# Fitting a minibinder to a DsbE family protein

How does a binder cover nonpolar side chains that lie among charged ones? This site on a Rhodospirillaceae DsbE family thiol:disulfide interchange protein poses that problem: its mostly helical surface mixes alanine, proline, leucine and phenylalanine with glutamate, arginine and lysine.

Target sequence: MPSTLIDQPVPPTDLPGLRAGEAPLTDGEIKALAAKAPLLVNVFGSWCVPCRAEHPFLMELQKQGVTIIGLNQRDKPENAKAFLAALGDPFARIGIDAKGTASLEWGVYGVPETFVIDRAGTIRYRHVGAIDAEVLEEKLRPLLKSLAQ

The binder has 82 residues and meets the site with four strands and nearby loops.

Starting design: KYYSLTRYEKRGDIDFYATLFSLRGRFYFKALAEYENEDGFLDFDVLKEFEADGPLSEEQIEELLEEFDRLIDEFYEKFLRQ

The two are predicted to dock like this:
């Protein structure tokens, strides 16, 4: 079944920031960042085994200038921070979704999932499961390039 | 054109991960040990990481997987002595 959120605006989001001094992550901030360039929203957790496999591809996208927003689902903040310190931190913003309620608004049932947000703040694509090299090069990169025009 | 692999092994209370991928003429490798510290939180140790030019041959991938096995053995033995 296609996601009911495709071609819909980013859902209501209001989450505490994860990192020291990090402001709350809101749907307004996501839209403001997306207006500058299409971006990714990635739902992750330090407890999530497949998240480790995809992490290098998130780092590669960040190195290429892609903005990535993290939704840290049902995690301990200390574990999330240790995870990012070990694997690298590709996220421009990270919101804490301790109860998983924001993930439900995003229609997320499993982790990881990645959403592509266009410059209007509209969800244009959803990837369920870990990103691999094929998804990065054949789906995400071309879509981000197309949406940036 | 593209290659990616994640290897996992659990030994005792330690989870070991290796991620290898080749993308756009570059190769990346990272090996981690993951375990619970005294406070009940996750700790990670980077066993090895690097990036290099070029995609990997099958022989190079085999050598890295053998290296991962050696890194696991070395780390686990040191961990047991503590």
């Amino acid at each position: 079944m296609p996601s009911t959120l495709i071609d819909q605006p980013v859902p209501p989001t209001d989450l505490p920031g994860l990192r020291a001094g990090e402001a709350p992550l809101t749907d307004g901030e996501i839209k403001a960042l997306a207006a500058k360039a299409p971006l990714l929203v990635n739902v992750f957790g330090s407890w999530c085994v497949p998240c480790r496999a995809e992490h290098p591809f998130l780092m590669e996208l960040q190195k290429q200038g892609v903005t990535i927003i993290g939704l840290n689902q049902r995690d301990k903040p200390e574990n999330a921070k240790a995870f990012l310190a070990a694997l690298g931190d590709p996220f421009a913003r990270i919101g804490i979704d301790a109860k998983g309620t924001a993930s439900l608004e995003w229609g997320v049932y499993g982790v990881p999932e990645t959403f592509v947000i266009d410059r209007a703040g509209t969800i244009r694509y959803r990837h369920v499961g870990a990103i691999d090299a094929e998804v990065l090069e054949e789906k995400l990169r071309p879509l981000l390039k197309s949406l940036a025009q | 054109k593209y290659y990616s692999l994640t290897r996992y092994e659990k030994r005792g209370d330690i989870d070991f991960y290796a991620t290898l991928f080749s993308l756009r003429g570059r190769f990346y490798f990272k090996a981690l040990a993951e375990y619970e510290n005294e406070d009940g939180f996750l700790d990670f140790d980077v066993l090895k990481e690097f990036e290099a030019d070029g995609p990997l041959s099958e022989e190079q991938i085999e050598e890295l997987l053998e290296e991962f096995d050696r890194l696991i053995d070395e780390f686990y033995e040191k961990f047991l002595r503590q």

All structures and outcomes here come from computational predictions of the interface, not from measurements.

## 1. Position 24

Q: What follows from changing the binder's loop residue arginine 24 to proline?

A: The variant is a far better predicted binder and becomes the running best. Arg24 forms a salt bridge with target Glu137 but lies near target Arg141, whereas proline only grazes Glu137. Binder Leu23 shifts from target Glu60 to Ala133, and binder Arg26 pairs with Glu60. Relief of charge repulsion and a stiffer loop may both help.

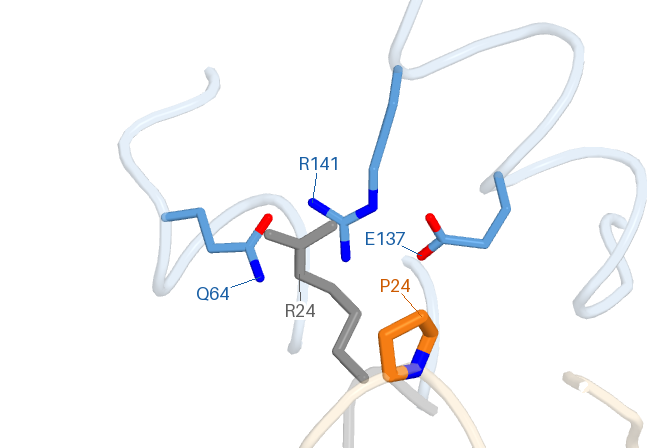
Arginine 24 (gray) to proline (orange), with target Gln64, Glu137 and Arg141 in blue. In every panel, a dashed line is a polar contact in that particular model; the text follows the consensus of the predictions, so the two can differ.

## 2. Positions 15, 34 and 41

Q: What about aspartate 15 to glutamate, glutamate 34 to valine and phenylalanine 41 to asparagine, on strands 2, 3 and 4?

A: This variant is predicted to bind more tightly, and all three edits carry forward. The salt bridge to target Arg52 passes from position 34 to the longer Glu15, while Val34 rests against that arginine. Asn41 largely gives up phenylalanine's packing against target Lys76 and Glu78. No single edit can take the credit.

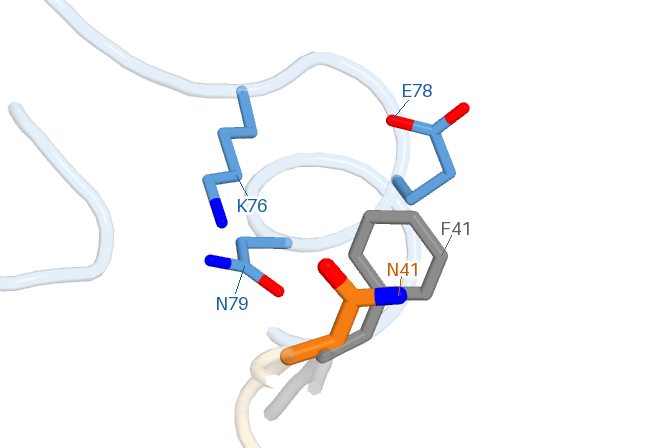
Phenylalanine 41 to asparagine, beside target Lys76, Glu78 and Asn79.

## 3. Positions 15 and 26

Q: How do glutamate 15 to leucine and, on strand 3, arginine 26 to alanine fare?

A: They make a far poorer predicted binder, so the running best stands. Leu15 trades the bridge to target Arg52 for contact with target Val49, and Ala26 scarcely reaches target Glu60. Losing both charge pairs plausibly outweighs the new packing.

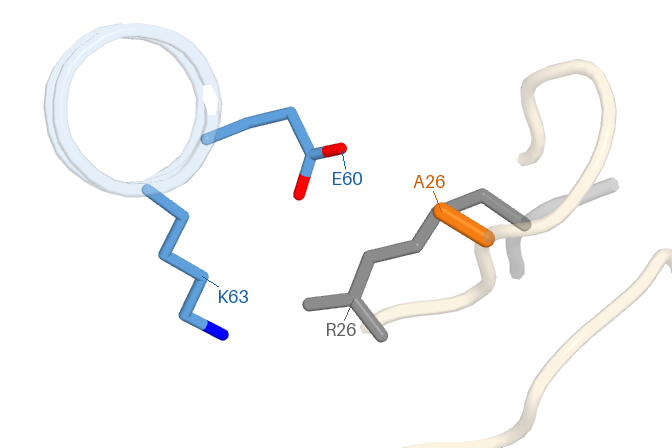
Arginine 26 to alanine, with target Glu60 and Lys63.

## 4. Positions 8, 28 and 30

Q: What comes of tyrosine 8 to arginine on strand 1, with tyrosine 28 to phenylalanine and lysine 30 to leucine on strand 3?

A: The variant is predicted to bind much more weakly and cannot be placed reliably. In the running best, Tyr8 covers target Val49, Tyr28 covers target Pro56, and Lys30 hydrogen-bonds to the backbone of target Ala86. Leucine's side chain cannot make that bond, but any of the edits could be responsible.

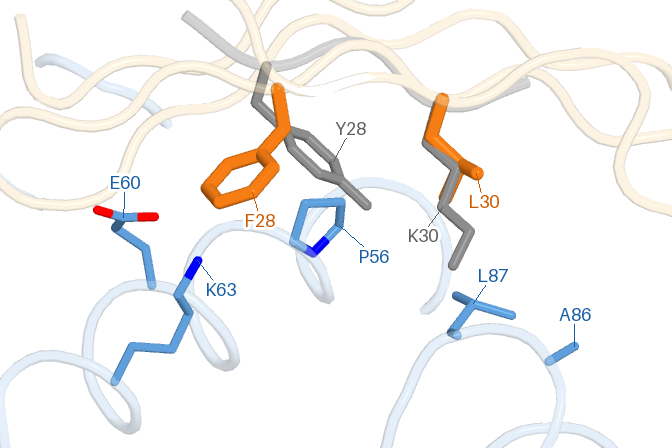
Lysine 30 to leucine and tyrosine 28 to phenylalanine, laid onto the earlier pose near target Pro56, Ala86 and Leu87.

## 5. Position 21

Q: What does phenylalanine 21 to tyrosine do on strand 2?

A: It gives a poorer predicted binder. Both rings lie against target Pro56 and Phe57, but tyrosine replaces packing against target Glu60 with a hydrogen bond. Binder Thr19 also loses its bond to the backbone of target Ala53. The new bond may not repay the cost of taking a hydroxyl out of water.

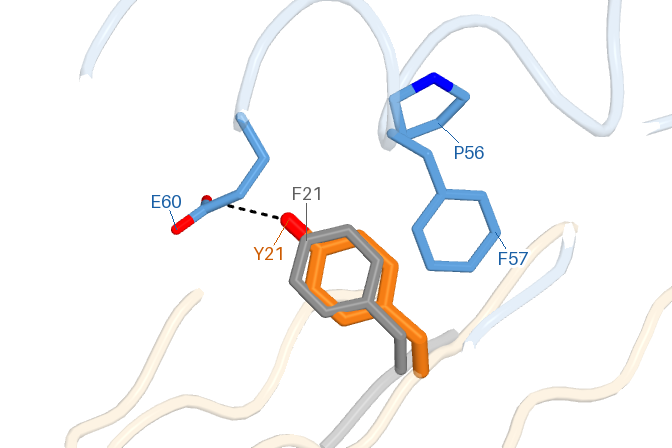
Phenylalanine 21 to tyrosine, with target Pro56, Phe57 and Glu60.

## 6. Position 42

Q: And leucine 42 to methionine, on strand 4?

A: This variant is predicted to bind far more weakly. Leu42 packs against target Asn79 and makes a backbone hydrogen bond to it. With methionine the pose is uncertain, so contacts cannot explain the loss.

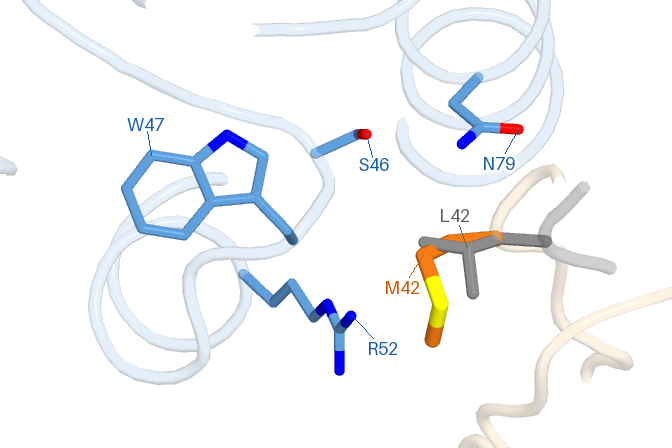
Leucine 42 to methionine, laid onto the earlier pose near target Ser46, Trp47, Arg52 and Asn79.

## 7. Positions 21, 41 and 42

Q: What happens with phenylalanine 21 to tryptophan, asparagine 41 to glutamine and leucine 42 to tryptophan?

A: The result is a much poorer predicted binder with no dependable pose. All three side chains grow, so crowding near target Pro56 or Asn79 is one possible cause.

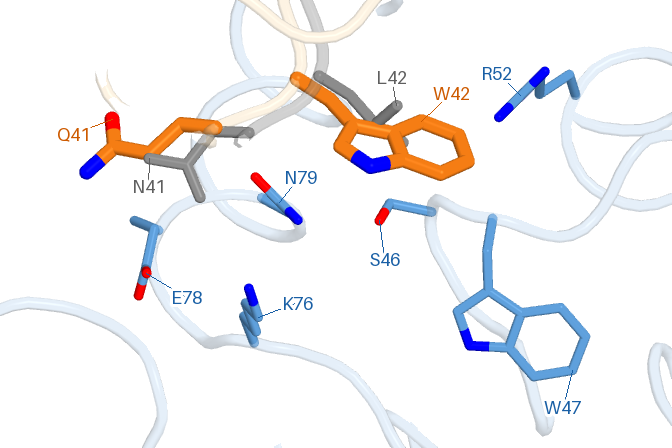
Leucine 42 to tryptophan and asparagine 41 to glutamine, near target Trp47, Lys76 and Asn79.

## 8. Position 32

Q: How does leucine 32 to methionine fare on strand 3?

A: It yields a better predicted binder, the new running best. Both side chains touch target Leu87, and binder Leu23 loses some packing, so the contacts offer no clear reason. Flexible methionine may simply fit more comfortably.

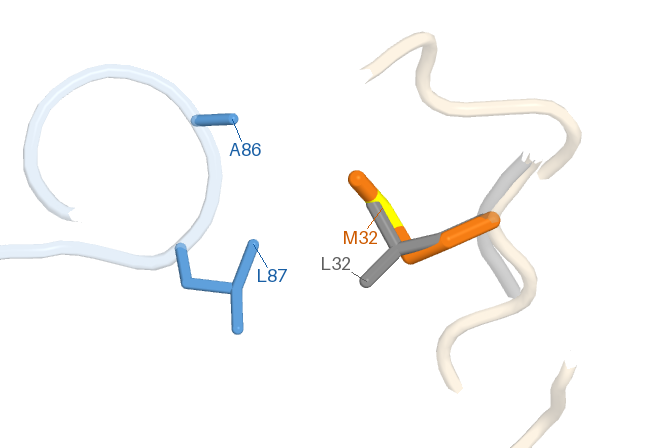
Leucine 32 to methionine, beside target Ala86 and Leu87.

## 9. Positions 17 and 42

Q: What of tyrosine 17 to leucine on strand 2, together with leucine 42 to asparagine?

A: The variant is predicted to bind more tightly, and both edits stay. Leu17 keeps tyrosine's contact with target Arg52 and adds Ala53, while Asn42 preserves the packing and backbone bond at target Asn79. Binder Met32 now reaches Arg52 too. A closer fit around that arginine may explain the gain, though neither edit is tested alone.

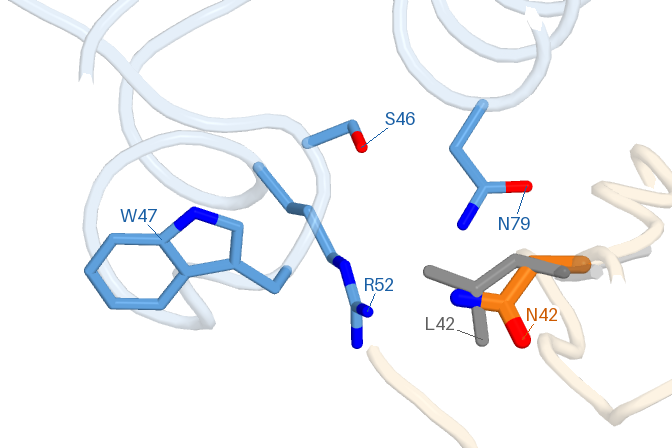
Leucine 42 to asparagine, with target Ser46, Trp47, Arg52 and Asn79.

## 10. Position 26

Q: What is the effect of arginine 26 to histidine?

A: Predicted binding is about the same, and the running best keeps arginine. Histidine replaces the salt bridge to target Glu60 with a hydrogen bond and avoids placing a like charge near target Lys63. These effects may cancel.

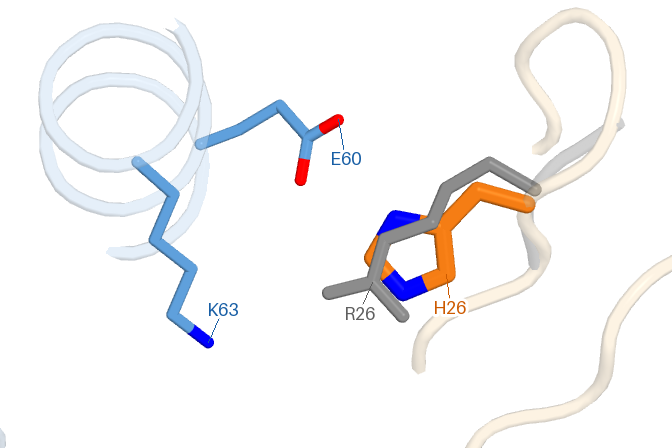
Arginine 26 to histidine, with target Glu60 and Lys63.

## 11. Positions 7 and 21

Q: How about arginine 7 to valine on strand 1, with phenylalanine 21 to tryptophan?

A: This is a far poorer predicted binder, and its placement is unresolved. Arg7 has no consistent target contact, whereas Phe21 lies against target Pro56, Phe57 and Glu60. Suspicion falls on tryptophan's bulk, although Val7 could affect the binder's fold.

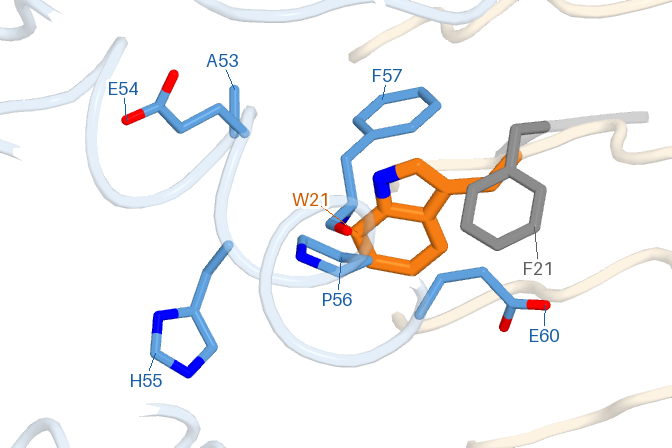
Phenylalanine 21 to tryptophan, laid onto the earlier pose near target Pro56, Phe57 and Glu60.

## 12. Positions 41 and 51

Q: What do asparagine 41 to valine and glutamate 51 to aspartate do on strand 4?

A: The variant is predicted to bind much more weakly, without a trustworthy pose. Asn41 only brushes target Lys76, Glu78 and Asn79, and Glu51 hardly meets target Lys63. Such light contacts leave the large loss unexplained.

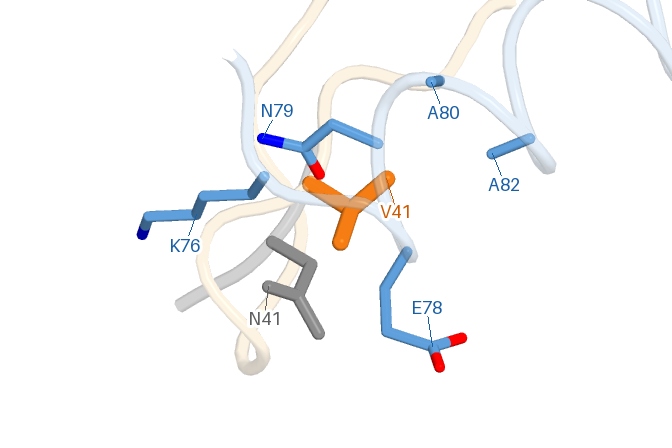
Asparagine 41 to valine, laid onto the earlier pose near target Lys76, Glu78 and Asn79.

## 13. Positions 17 and 26

Q: What if leucine 17 to methionine accompanies arginine 26 to histidine?

A: The pair gives a much poorer predicted binder whose pose is uncertain. Histidine alone changes little in variant 10, which points to Met17 or the combination. Unbranched methionine may fit less well against target Arg52 and Ala53.

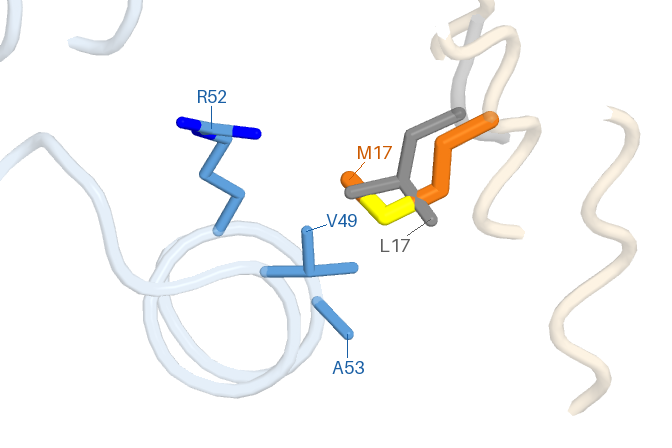
Leucine 17 to methionine, with target Val49, Arg52 and Ala53.

## 14. Positions 42 and 44

Q: How do asparagine 42 to aspartate and phenylalanine 44 to valine fare on strand 4?

A: This variant is predicted to bind far more weakly. Asp42 retains the contacts with target Asn79, but Val44 touches only target Ala86, where the ring spans Ser46, Ala82 and Phe83. Lost coverage is a likely cause, though the added charge may also matter.

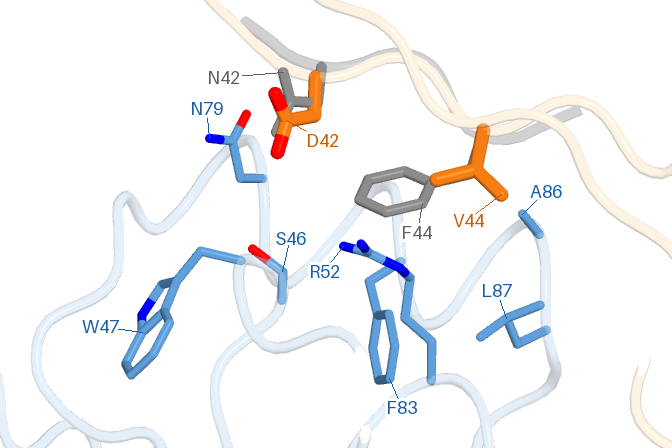
Phenylalanine 44 to valine and asparagine 42 to aspartate, near target Ser46, Asn79, Phe83 and Ala86.

## 15. Position 19

Q: What follows from threonine 19 to valine on strand 2?

A: Predicted binding is essentially unchanged, so threonine stays. Similarly shaped valine keeps the contact with target Pro56 and packs against target Ala53, perhaps making up for the lost hydrogen bond to that residue's backbone.

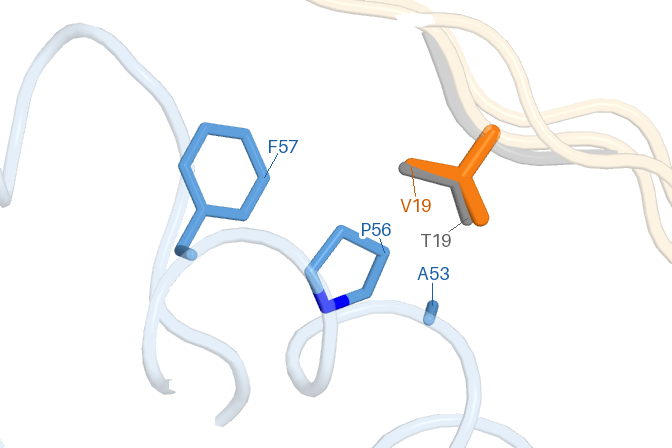
Threonine 19 to valine, with target Ala53, Pro56 and Phe57.

## 16. Positions 2, 8 and 42

Q: What comes of tyrosine 2 to lysine in a loop, with tyrosine 8 to valine and asparagine 42 to alanine?

A: The variant is a far poorer predicted binder. Lys2 keeps tyrosine's neighbors and forms a salt bridge with target Glu138, and Ala42 still holds target Asn79. However, Val8 nearly loses target Val49, and binder Phe21 leaves target Glu60. Lost packing may outweigh the new bridge, but the edits cannot be separated.

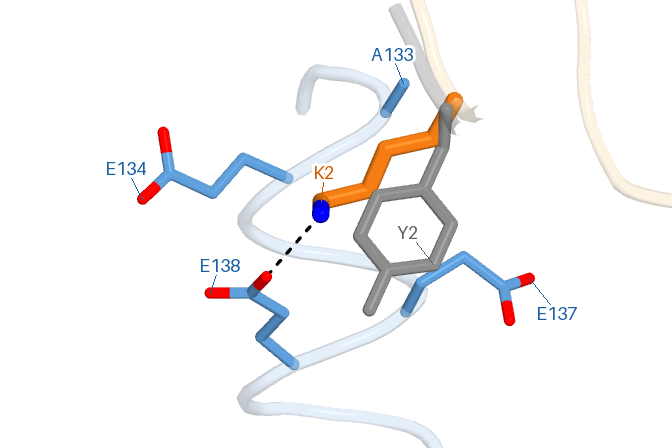
Tyrosine 2 to lysine, with target Ala133, Glu134, Glu137 and Glu138.

## What this target wants

Variant 9 is the best overall and a far better predicted binder than the start. It carries Glu15, Leu17, Pro24, Met32, Val34, Asn41 and Asn42.

Final design: KYYSLTRYEKRGDIEFLATLFSLPGRFYFKAMAVYENEDGNNDFDVLKEFEADGPLSEEQIEELLEEFDRLIDEFYEKFLRQ

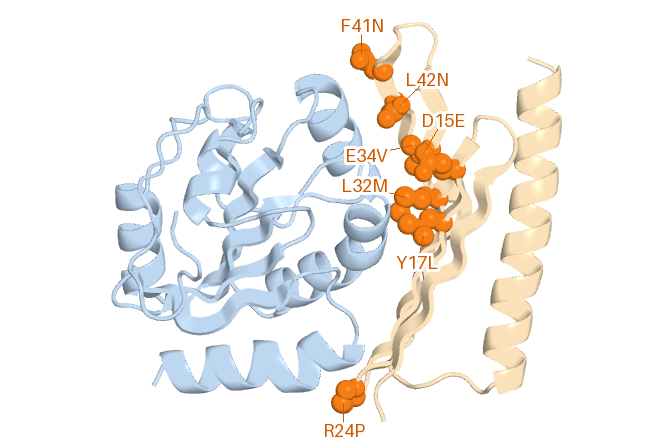
The final complex, with the target pale blue, the binder pale orange and side chains that differ from the start as orange spheres.

The predictions favor aromatic cover from binder Phe21 over target Pro56 and Phe57, and from binder Phe44 over target Ala82 and Phe83. They favor surrounding target Arg52 with an acid at position 15 and nonpolar Leu17, Met32 and Val34. Near target Arg141, proline at position 24 does far better than arginine.

Binder position 26 accepts either arginine or histidine as a partner for target Glu60, and position 19 accepts threonine or valine. Position 42 holds target Asn79 through a backbone bond, with leucine or asparagine as suitable side chains.

The predictions argue against tyrosine at 21 and methionine at 42. Less certainly, because the evidence comes from combined edits, they disfavor tryptophan at 21, methionine at 17 and shrinking the rings at 8 and 44.